# Nanobody mutations at the surface of a LIM domain protein

This site mixes greasy and charged chemistry: phenylalanine, leucine and valine side chains lie near acidic and basic ones, mostly on loops. A binder has to cover nonpolar surface while leaving the charges either paired or exposed to water. The target is a LIM zinc-binding domain-containing protein from the nematode Acrobeloides nanus, and the sequence may represent just one of its domains.

Target sequence: MFCSGPTIRTCKICEDKIDVIDDKVMIEGHDLHKKCFTCAICDTQLKLGGCAEDKLLKRQFGLMYFCPTHMLLNRDQKLDLLKKRFPVLEHLD

Starting nanobody: QVQLQESGGGLVQAGGSLRLSCAASGSTFYIISVGWYRQAPGKEREQVAGIFGRTKKLYADSVKGRFTISRDNDTVYLQMNSLKPEDTAVYYCAAHLRSRETSAPSERYWGQGTQVTVSS

Predicted starting complex, target first:
Amino acid sequence: MFCSGPTIRTCKICEDKIDVIDDKVMIEGHDLHKKCFTCAICDTQLKLGGCAEDKLLKRQFGLMYFCPTHMLLNRDQKLDLLKKRFPVLEHLD
Amino acid sequence: QVQLQESGGGLVQAGGSLRLSCAASGSTFYIISVGWYRQAPGKEREQVAGIFGRTKKLYADSVKGRFTISRDNDTVYLQMNSLKPEDTAVYYCAAHLRSRETSAPSERYWGQGTQVTVSS
């Protein structure tokens, strides 16, 4: 069965289009470039079944995933490491 | 290799507006985050605004309601309205970028700065 019309897929992490030749990951209703499916703290490549979200950090900062090592940290530890990697997340309020 | 370029600075009267731009050279990077910083003579550099991803926008209290950060593809803007003499500073962008073409870790880059001068 063939769909008519163009389908444009956008990576939920970087918000750019996913070209038809790009490797893609689909997780929980989101499309991602495979290269964008990395740990938010250490940038290691993730696999389905080998990652986790933090619900409060997602609500606060948007979609992000953690590798098996970093998913074991508590929220404050994850946040401290995220701020070291992404200083833009420091309090502006 | 990668260079950020600020533009849009200049001299403006109090109450006026300016729009700063920050763009990365080349099209081979995804923008993860951009922060806008400013440094006045004799003062420490301070963050005034930031955007993480597309939707999480952060502002210093001193600029809330007057400054707006936005993003259009690979360019990030800082719209500065109701400018005050206290806003006079060199403004820098800093961006955390990921390569589209390699698996190298993402890195943070700074621009060279653009002068904003607000006269009374």

All structures and binding effects described here are computed predictions, and none has been measured. Numbering runs sequentially along each chain, without an antibody scheme. Each mutant is built from, and compared with, the best design so far, called the reference. Target residues are labelled as such, and all others belong to the nanobody.

## The CDRs around target D43, F61 and F86

With T55S, K56L and R98K together, predicted binding improves over the start. In CDR2, K56 lies against target Q60 and F61 and hydrogen-bonds to the backbone of the former. Leucine keeps only the contact with target F61, a natural partner for a nonpolar side chain. In CDR3, K98 preserves the salt bridge to target D43 without the arginine's close approach to target R85, which may ease repulsion. Position 55 has no lasting contact either way. The contributions cannot be separated, and all three mutations enter the reference.

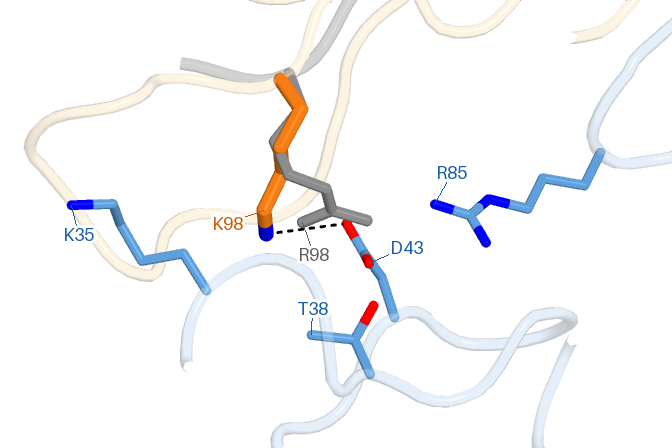
R98K beside target K35, D43 and R85, with the old side chain in gray, the new one in orange and target residues in blue. Dashes in these pictures mark polar contacts in a single prediction; the text counts only contacts that most of the models share.

When I32Y, S99T and S103Q are introduced into the reference, predicted binding holds steady. Tyrosine at CDR1 position 32 rests on target F86, as isoleucine does. In CDR3, position 99 stays clear of the target and Q103 only grazes target K35. F29 gains contact with target H33, K35 and C36, but this brings no net benefit, so the reference is unchanged.

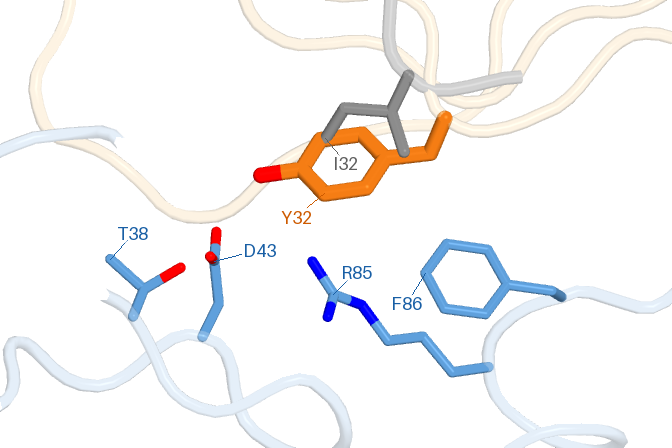
I32Y with target T38, D43, R85 and F86.

The G35P/L56E mutant is expected to bind far worse. It has no reliable modelled pose, so only the old contacts offer clues. Glutamate would put a charge where L56 covers target F61. Proline would constrain the backbone at the end of CDR1, where G35 just reaches target V88.

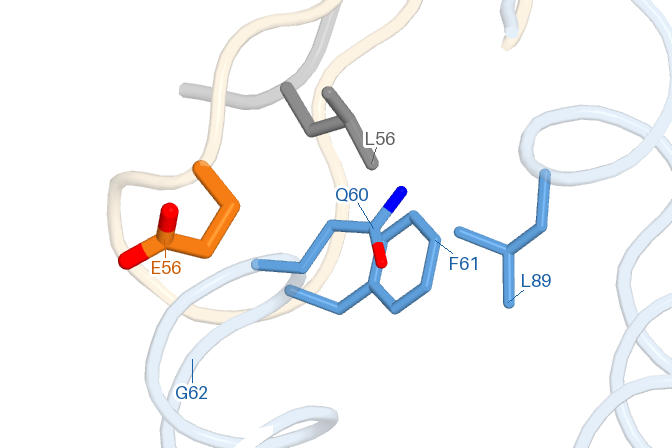
L56E with target Q60, F61 and L89.

For I32W with F52I, predicted binding suffers badly, and the nanobody cannot be placed with confidence. In the reference, F52 of CDR2 sits among target F61, M64, F86 and L89, and I32 also meets target F86. Isoleucine may fill this hydrophobic patch less well than a flat ring, while tryptophan may be too large at a position that accepts tyrosine.

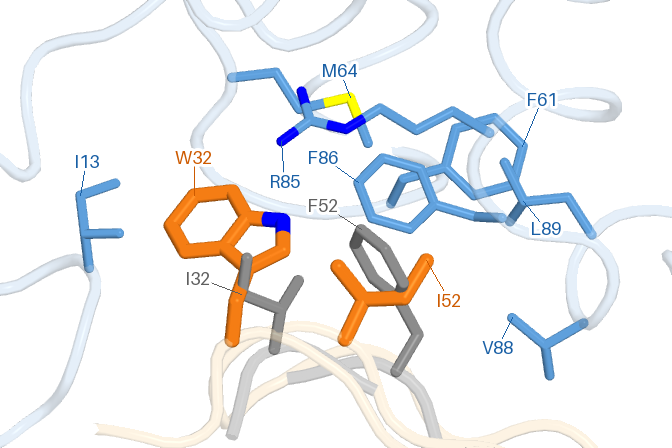
F52I and I32W with target F61, M64, F86 and L89.

Introducing I32T, F52L and L58V makes predicted binding decline sharply, leaving no dependable pose. Each mutation trims a hydrophobic contact: I32 on target F86, F52 in its patch, and L58 of CDR2 on target L89 and L92. The combined loss of nonpolar surface is a plausible cause, though no single mutation can be blamed.

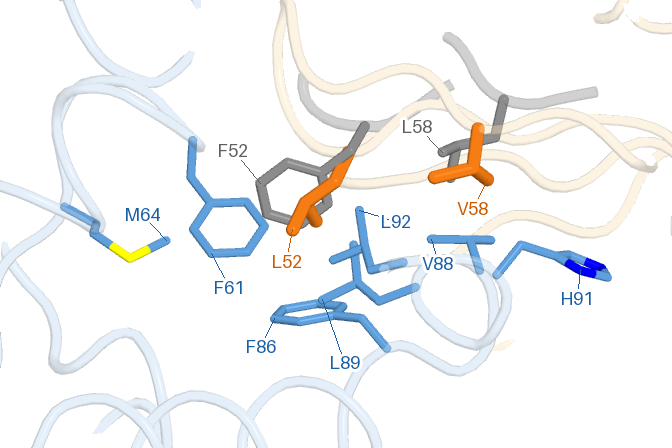
F52L and L58V with target F61, F86, L89 and L92.

The I32R/L56I/E101D mutant is predicted to bind worse. R32 stays against target F86 and forms a salt bridge with target D43, but that aspartate loses its bridge to K98 and its contact with P105. The arginine seems to displace existing partners. I56 still meets target F61, and position 101 in CDR3 still only brushes target K35.

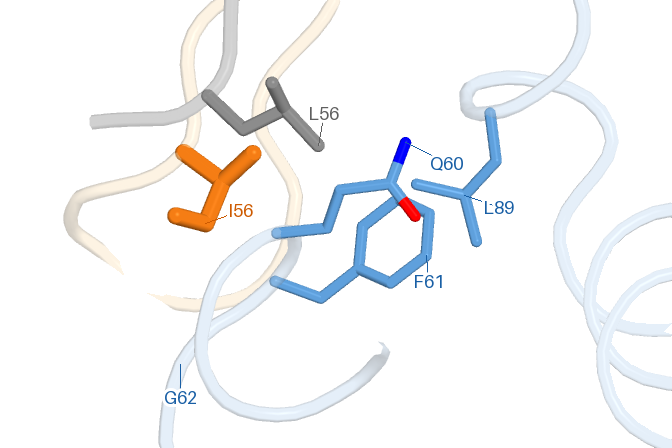
L56I with target Q60, F61 and L89.

In the case of G35V, F52L and T102A, modelled binding suffers greatly and no credible complex emerges. The aromatic ring at 52 is again removed, and valine adds bulk near target V88, where glycine may be all that fits comfortably. T102 in CDR3 has only a marginal contact with target K35 to lose.

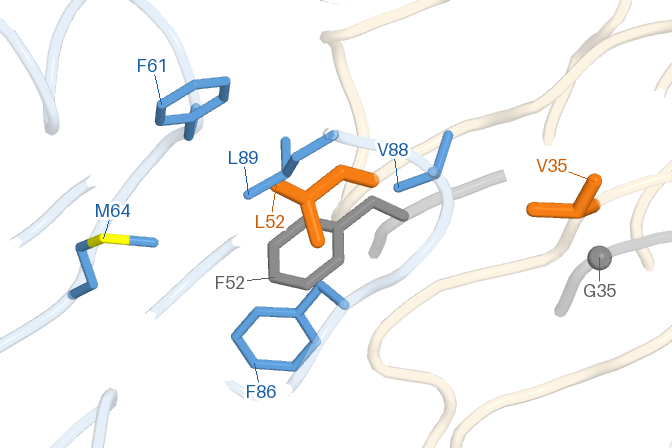
F52L and G35V with target F61, M64, F86 and V88.

## CDR3 along target D16, R85 and P87

When V34I, R100K and R108K go into the reference, predicted binding declines. R100 forms a salt bridge with target D16 and a backbone hydrogen bond with target K35, whereas K100 scarcely reaches either. K108 likewise loosens the contact with target P87. The charge is conserved, so arginine's longer reach and flat guanidinium group may be what is missed. Position 34 in CDR1 stays at the fringe of target V88. New contacts from S33 and F52 to target V88, and from framework Q47 to target H91, do not compensate.

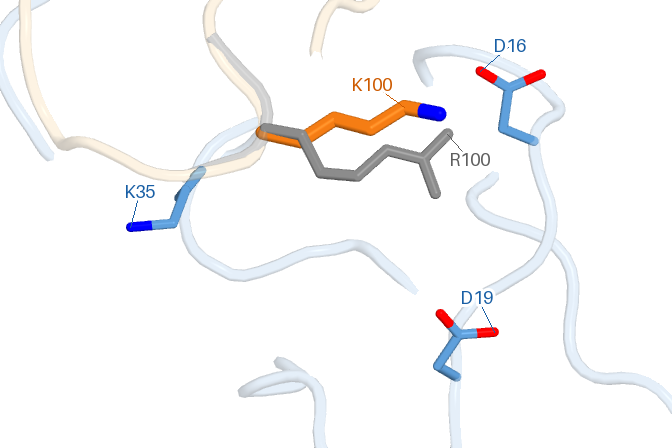
R100K with target D16, D19 and K35.

The G50V/S106W/R108G mutant is computed to bind far worse, with no trustworthy pose. S106 hydrogen-bonds to target R85 and, through the backbone, to target D43, an arrangement that tryptophan could crowd. Glycine at 108 removes the side chain lying on target P87, and valine at CDR2 position 50 adds bulk near target V88.

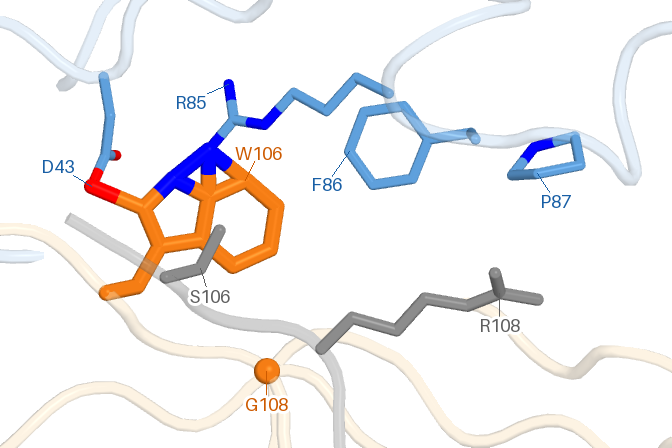
S106W and R108G with target D43, R85 and P87.

## CDR2 between target E15 and L92

As for R54F, L58V and S106A, predicted binding improves. F54 gives up the arginine's salt bridge to target E15 and its hydrogen bond to the backbone of target C14, but still lies against the glutamate. Shortening residue 58 shifts its contacts from target L89 and L92 to target H91 and L92. A106 loses the hydrogen bond to target R85 and keeps the backbone one to target D43. Meanwhile S33 settles against target V88, and Q47 against target H91. Exposed polar bonds compete with water, so the altered packing may outweigh their loss. All three mutations are carried forward.

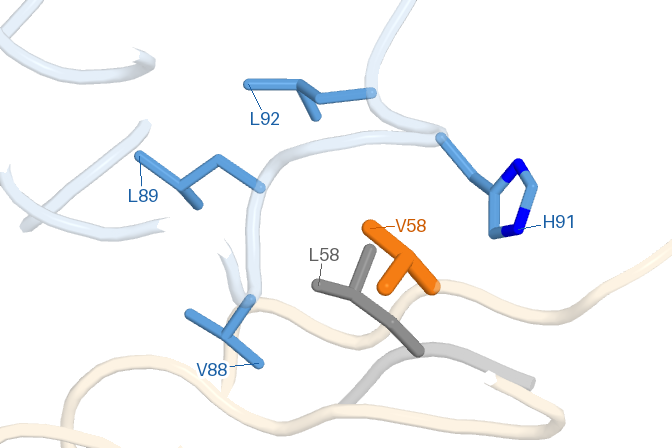
L58V with target V88, L89, H91 and L92.

Once F54I and L56Q are added to this new reference, predicted binding falls steeply. I54 still touches target E15. L56 now spans target Q60, F61 and L92, and glutamine keeps the latter two, while F52 gains target V88. These modest shifts do not explain so large a drop, although a polar amide against nonpolar residues, or the missing ring at 54, may contribute.

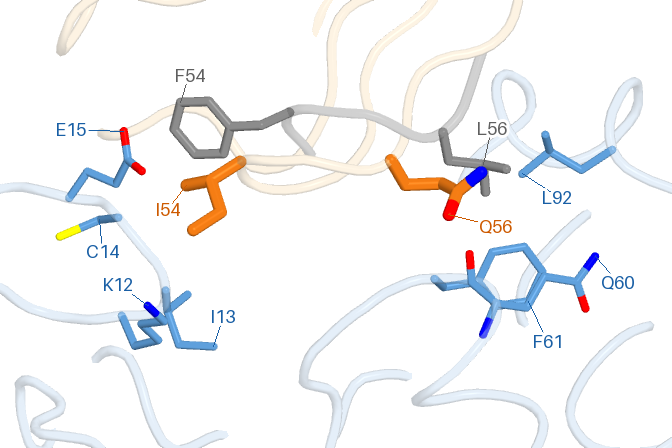
L56Q and F54I with target C14, E15, Q60, F61 and L92.

## The CDR1 and CDR3 flanks

The T28D/L97I mutant is expected to bind better. Neither position, 28 in CDR1 or 97 in CDR3, holds a contact with the target before or after. The gains appear nearby, where Y30 reaches target I13 and R100 lies against target H33 and K35. An indirect effect on loop shape is possible, but the contacts do not establish a cause. Both mutations join the reference.

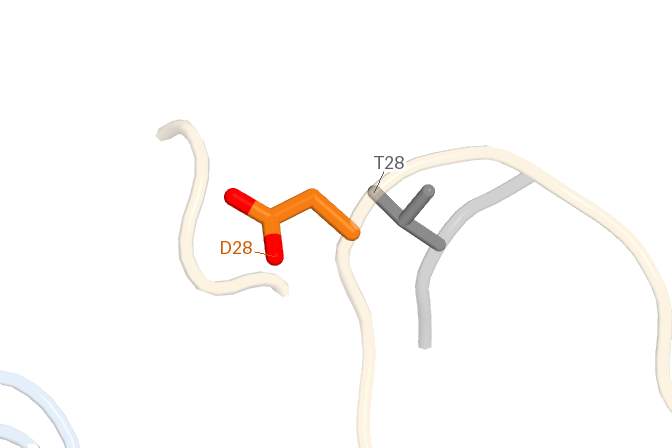
T28D, with no target residue near enough to be drawn.

With F54W, L56Y and A106P, predicted binding suffers heavily. F54 by now touches target C14 and E15, and tryptophan keeps only the glutamate. Y56 adds target L89 to the leucine's contacts. P106 meets target R85 but loses the backbone hydrogen bond to target D43, consistent with proline's lack of an amide hydrogen. Q47 loses its hold on target V88 and trades its backbone hydrogen bond with target H91 for another hydrogen bond to that residue, while F52 picks up target V88. The larger rings may be pushing the interface out of register.

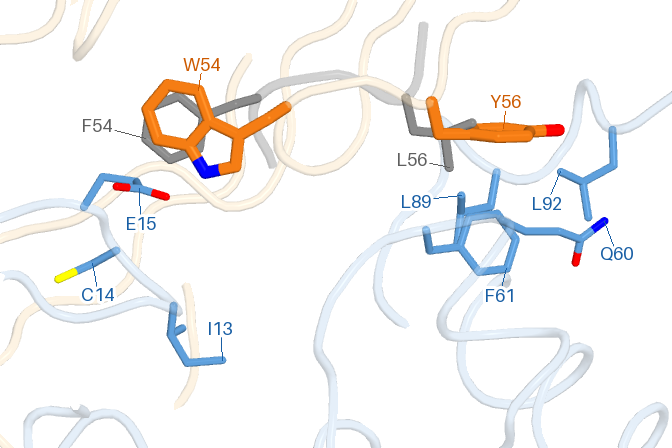
L56Y and F54W with target C14, E15, F61, L89 and L92.

When Y30T, G35S and Y59W are introduced, modelled binding drops a long way. Y30 spreads across target I13, C14 and C36, while the short threonine reaches only target C14. S35 and CDR2's W59 remain in glancing contact with target V88 and H91, respectively. V58 gains target V88, but K98 loses its salt bridge to target D43. Both the reduced coverage and the broken ion pair could matter.

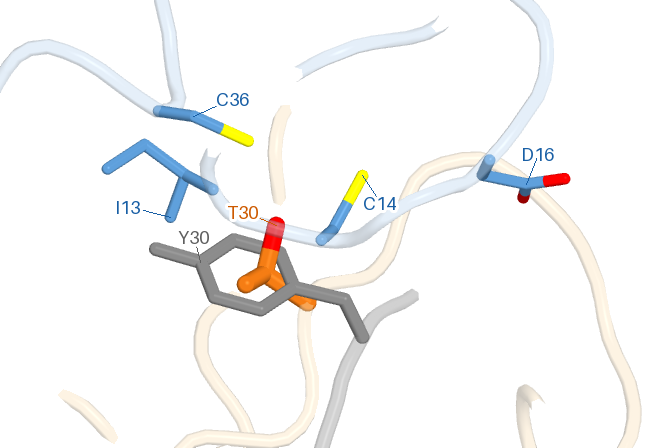
Y30T with target I13, C14, D16 and C36.

## The hydrophobic face from target F61 to L92

The F29W/V58A/R108K mutant is predicted to bind far worse and finds no convincing pose. Alanine may be too short to cover target H91 and L92 as valine does, and lysine again replaces the arginine on target P87. F29 in CDR1 only skims target D16, so its contacts say little about tryptophan's effect.

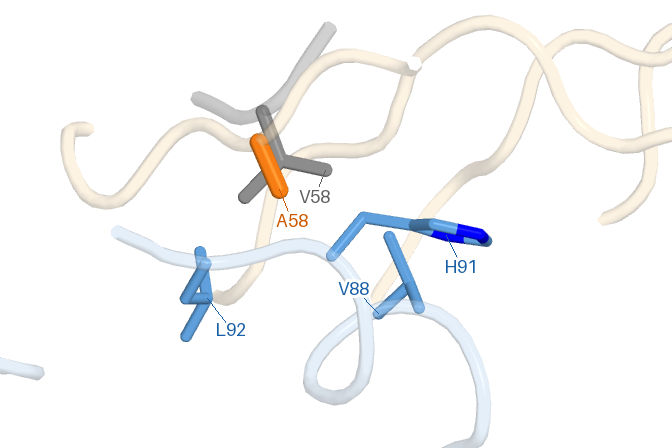
V58A with target V88, H91 and L92.

For I51Y, F52M and L56P, all in CDR2, computed binding suffers severely and the pose is unresolved. Methionine puts a flexible chain in place of the ring among target F61, M64, F86 and L89. Proline removes the leucine's reach toward target Q60, F61 and L92 and may distort the loop. I51 hardly meets target V88, so tyrosine there might act through the nanobody's own fold.

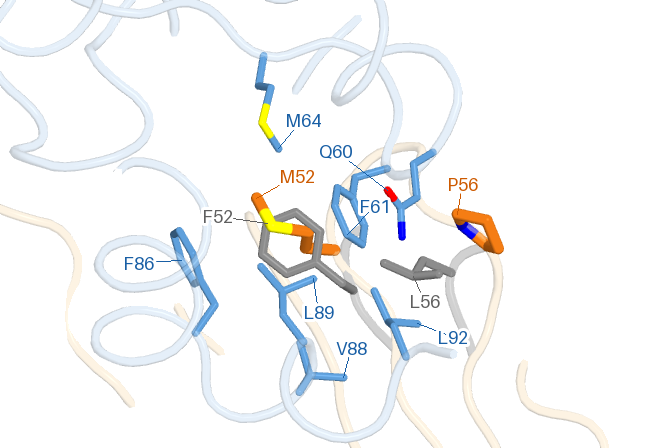
F52M and L56P with target Q60, F61, M64, F86 and L92.

Putting G50W, L56I and A106N into the reference lowers predicted binding greatly, again without a reliable pose. Tryptophan, like valine earlier, may not fit at position 50 beside target V88. Isoleucine changes the branching next to target F61, and asparagine could disturb the backbone bond to target D43.

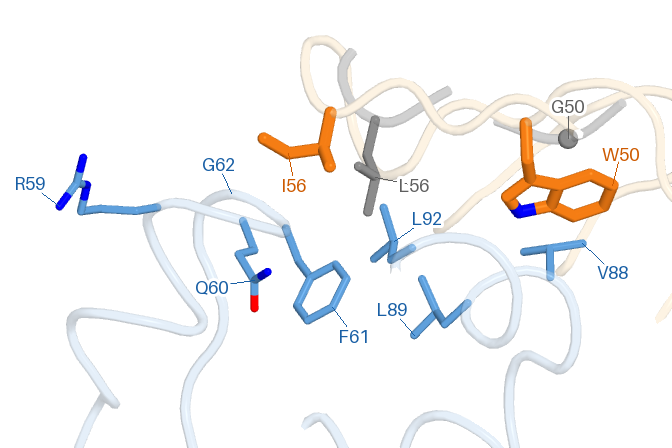
L56I and G50W with target Q60, F61, V88 and L92.

## The whole interface

The best design overall is the reference produced by T28D/L97I. It carries T28D, R54F, T55S, K56L, L58V, L97I, R98K and S106A. It is predicted to bind far better than the start, with moderate confidence in the modelled interface.

Final nanobody: QVQLQESGGGLVQAGGSLRLSCAASGSDFYIISVGWYRQAPGKEREQVAGIFGFSLKVYADSVKGRFTISRDNDTVYLQMNSLKPEDTAVYYCAAHIKSRETSAPAERYWGQGTQVTVSS

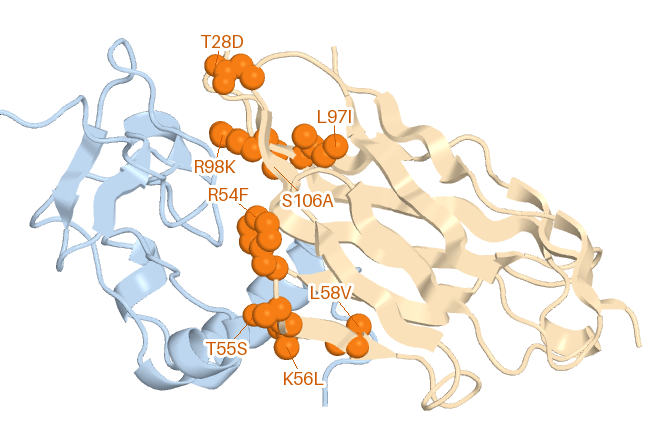
The final complex, with the target in pale blue, the nanobody in pale orange and side chains that differ from the start as orange spheres.

Because every mutant combines mutations, preferences at single positions are inferences. The predictions favor a hydrophobic center, with phenylalanine at 52 among target F61, M64, F86 and L89, leucine at 56 on target F61, and isoleucine or tyrosine at 32 on target F86. Beside it they favor valine at 58 against target H91 and L92, Q47 hydrogen-bonded to target V88 and H91, and the rings of Y30 and F54 near target C14. In CDR3 they favor lysine at 98 paired with target D43, arginine at 100 for target D16 and at 108 for target P87, and a small residue at 106 that keeps its backbone hydrogen bond.

The predictions disfavor combinations that replace F52, enlarge G35 or G50, shorten R100 or R108, or add a competing positive charge near target D43. At position 56, no mutant with a polar, β-branched, aromatic or proline replacement is predicted to match the reference with leucine.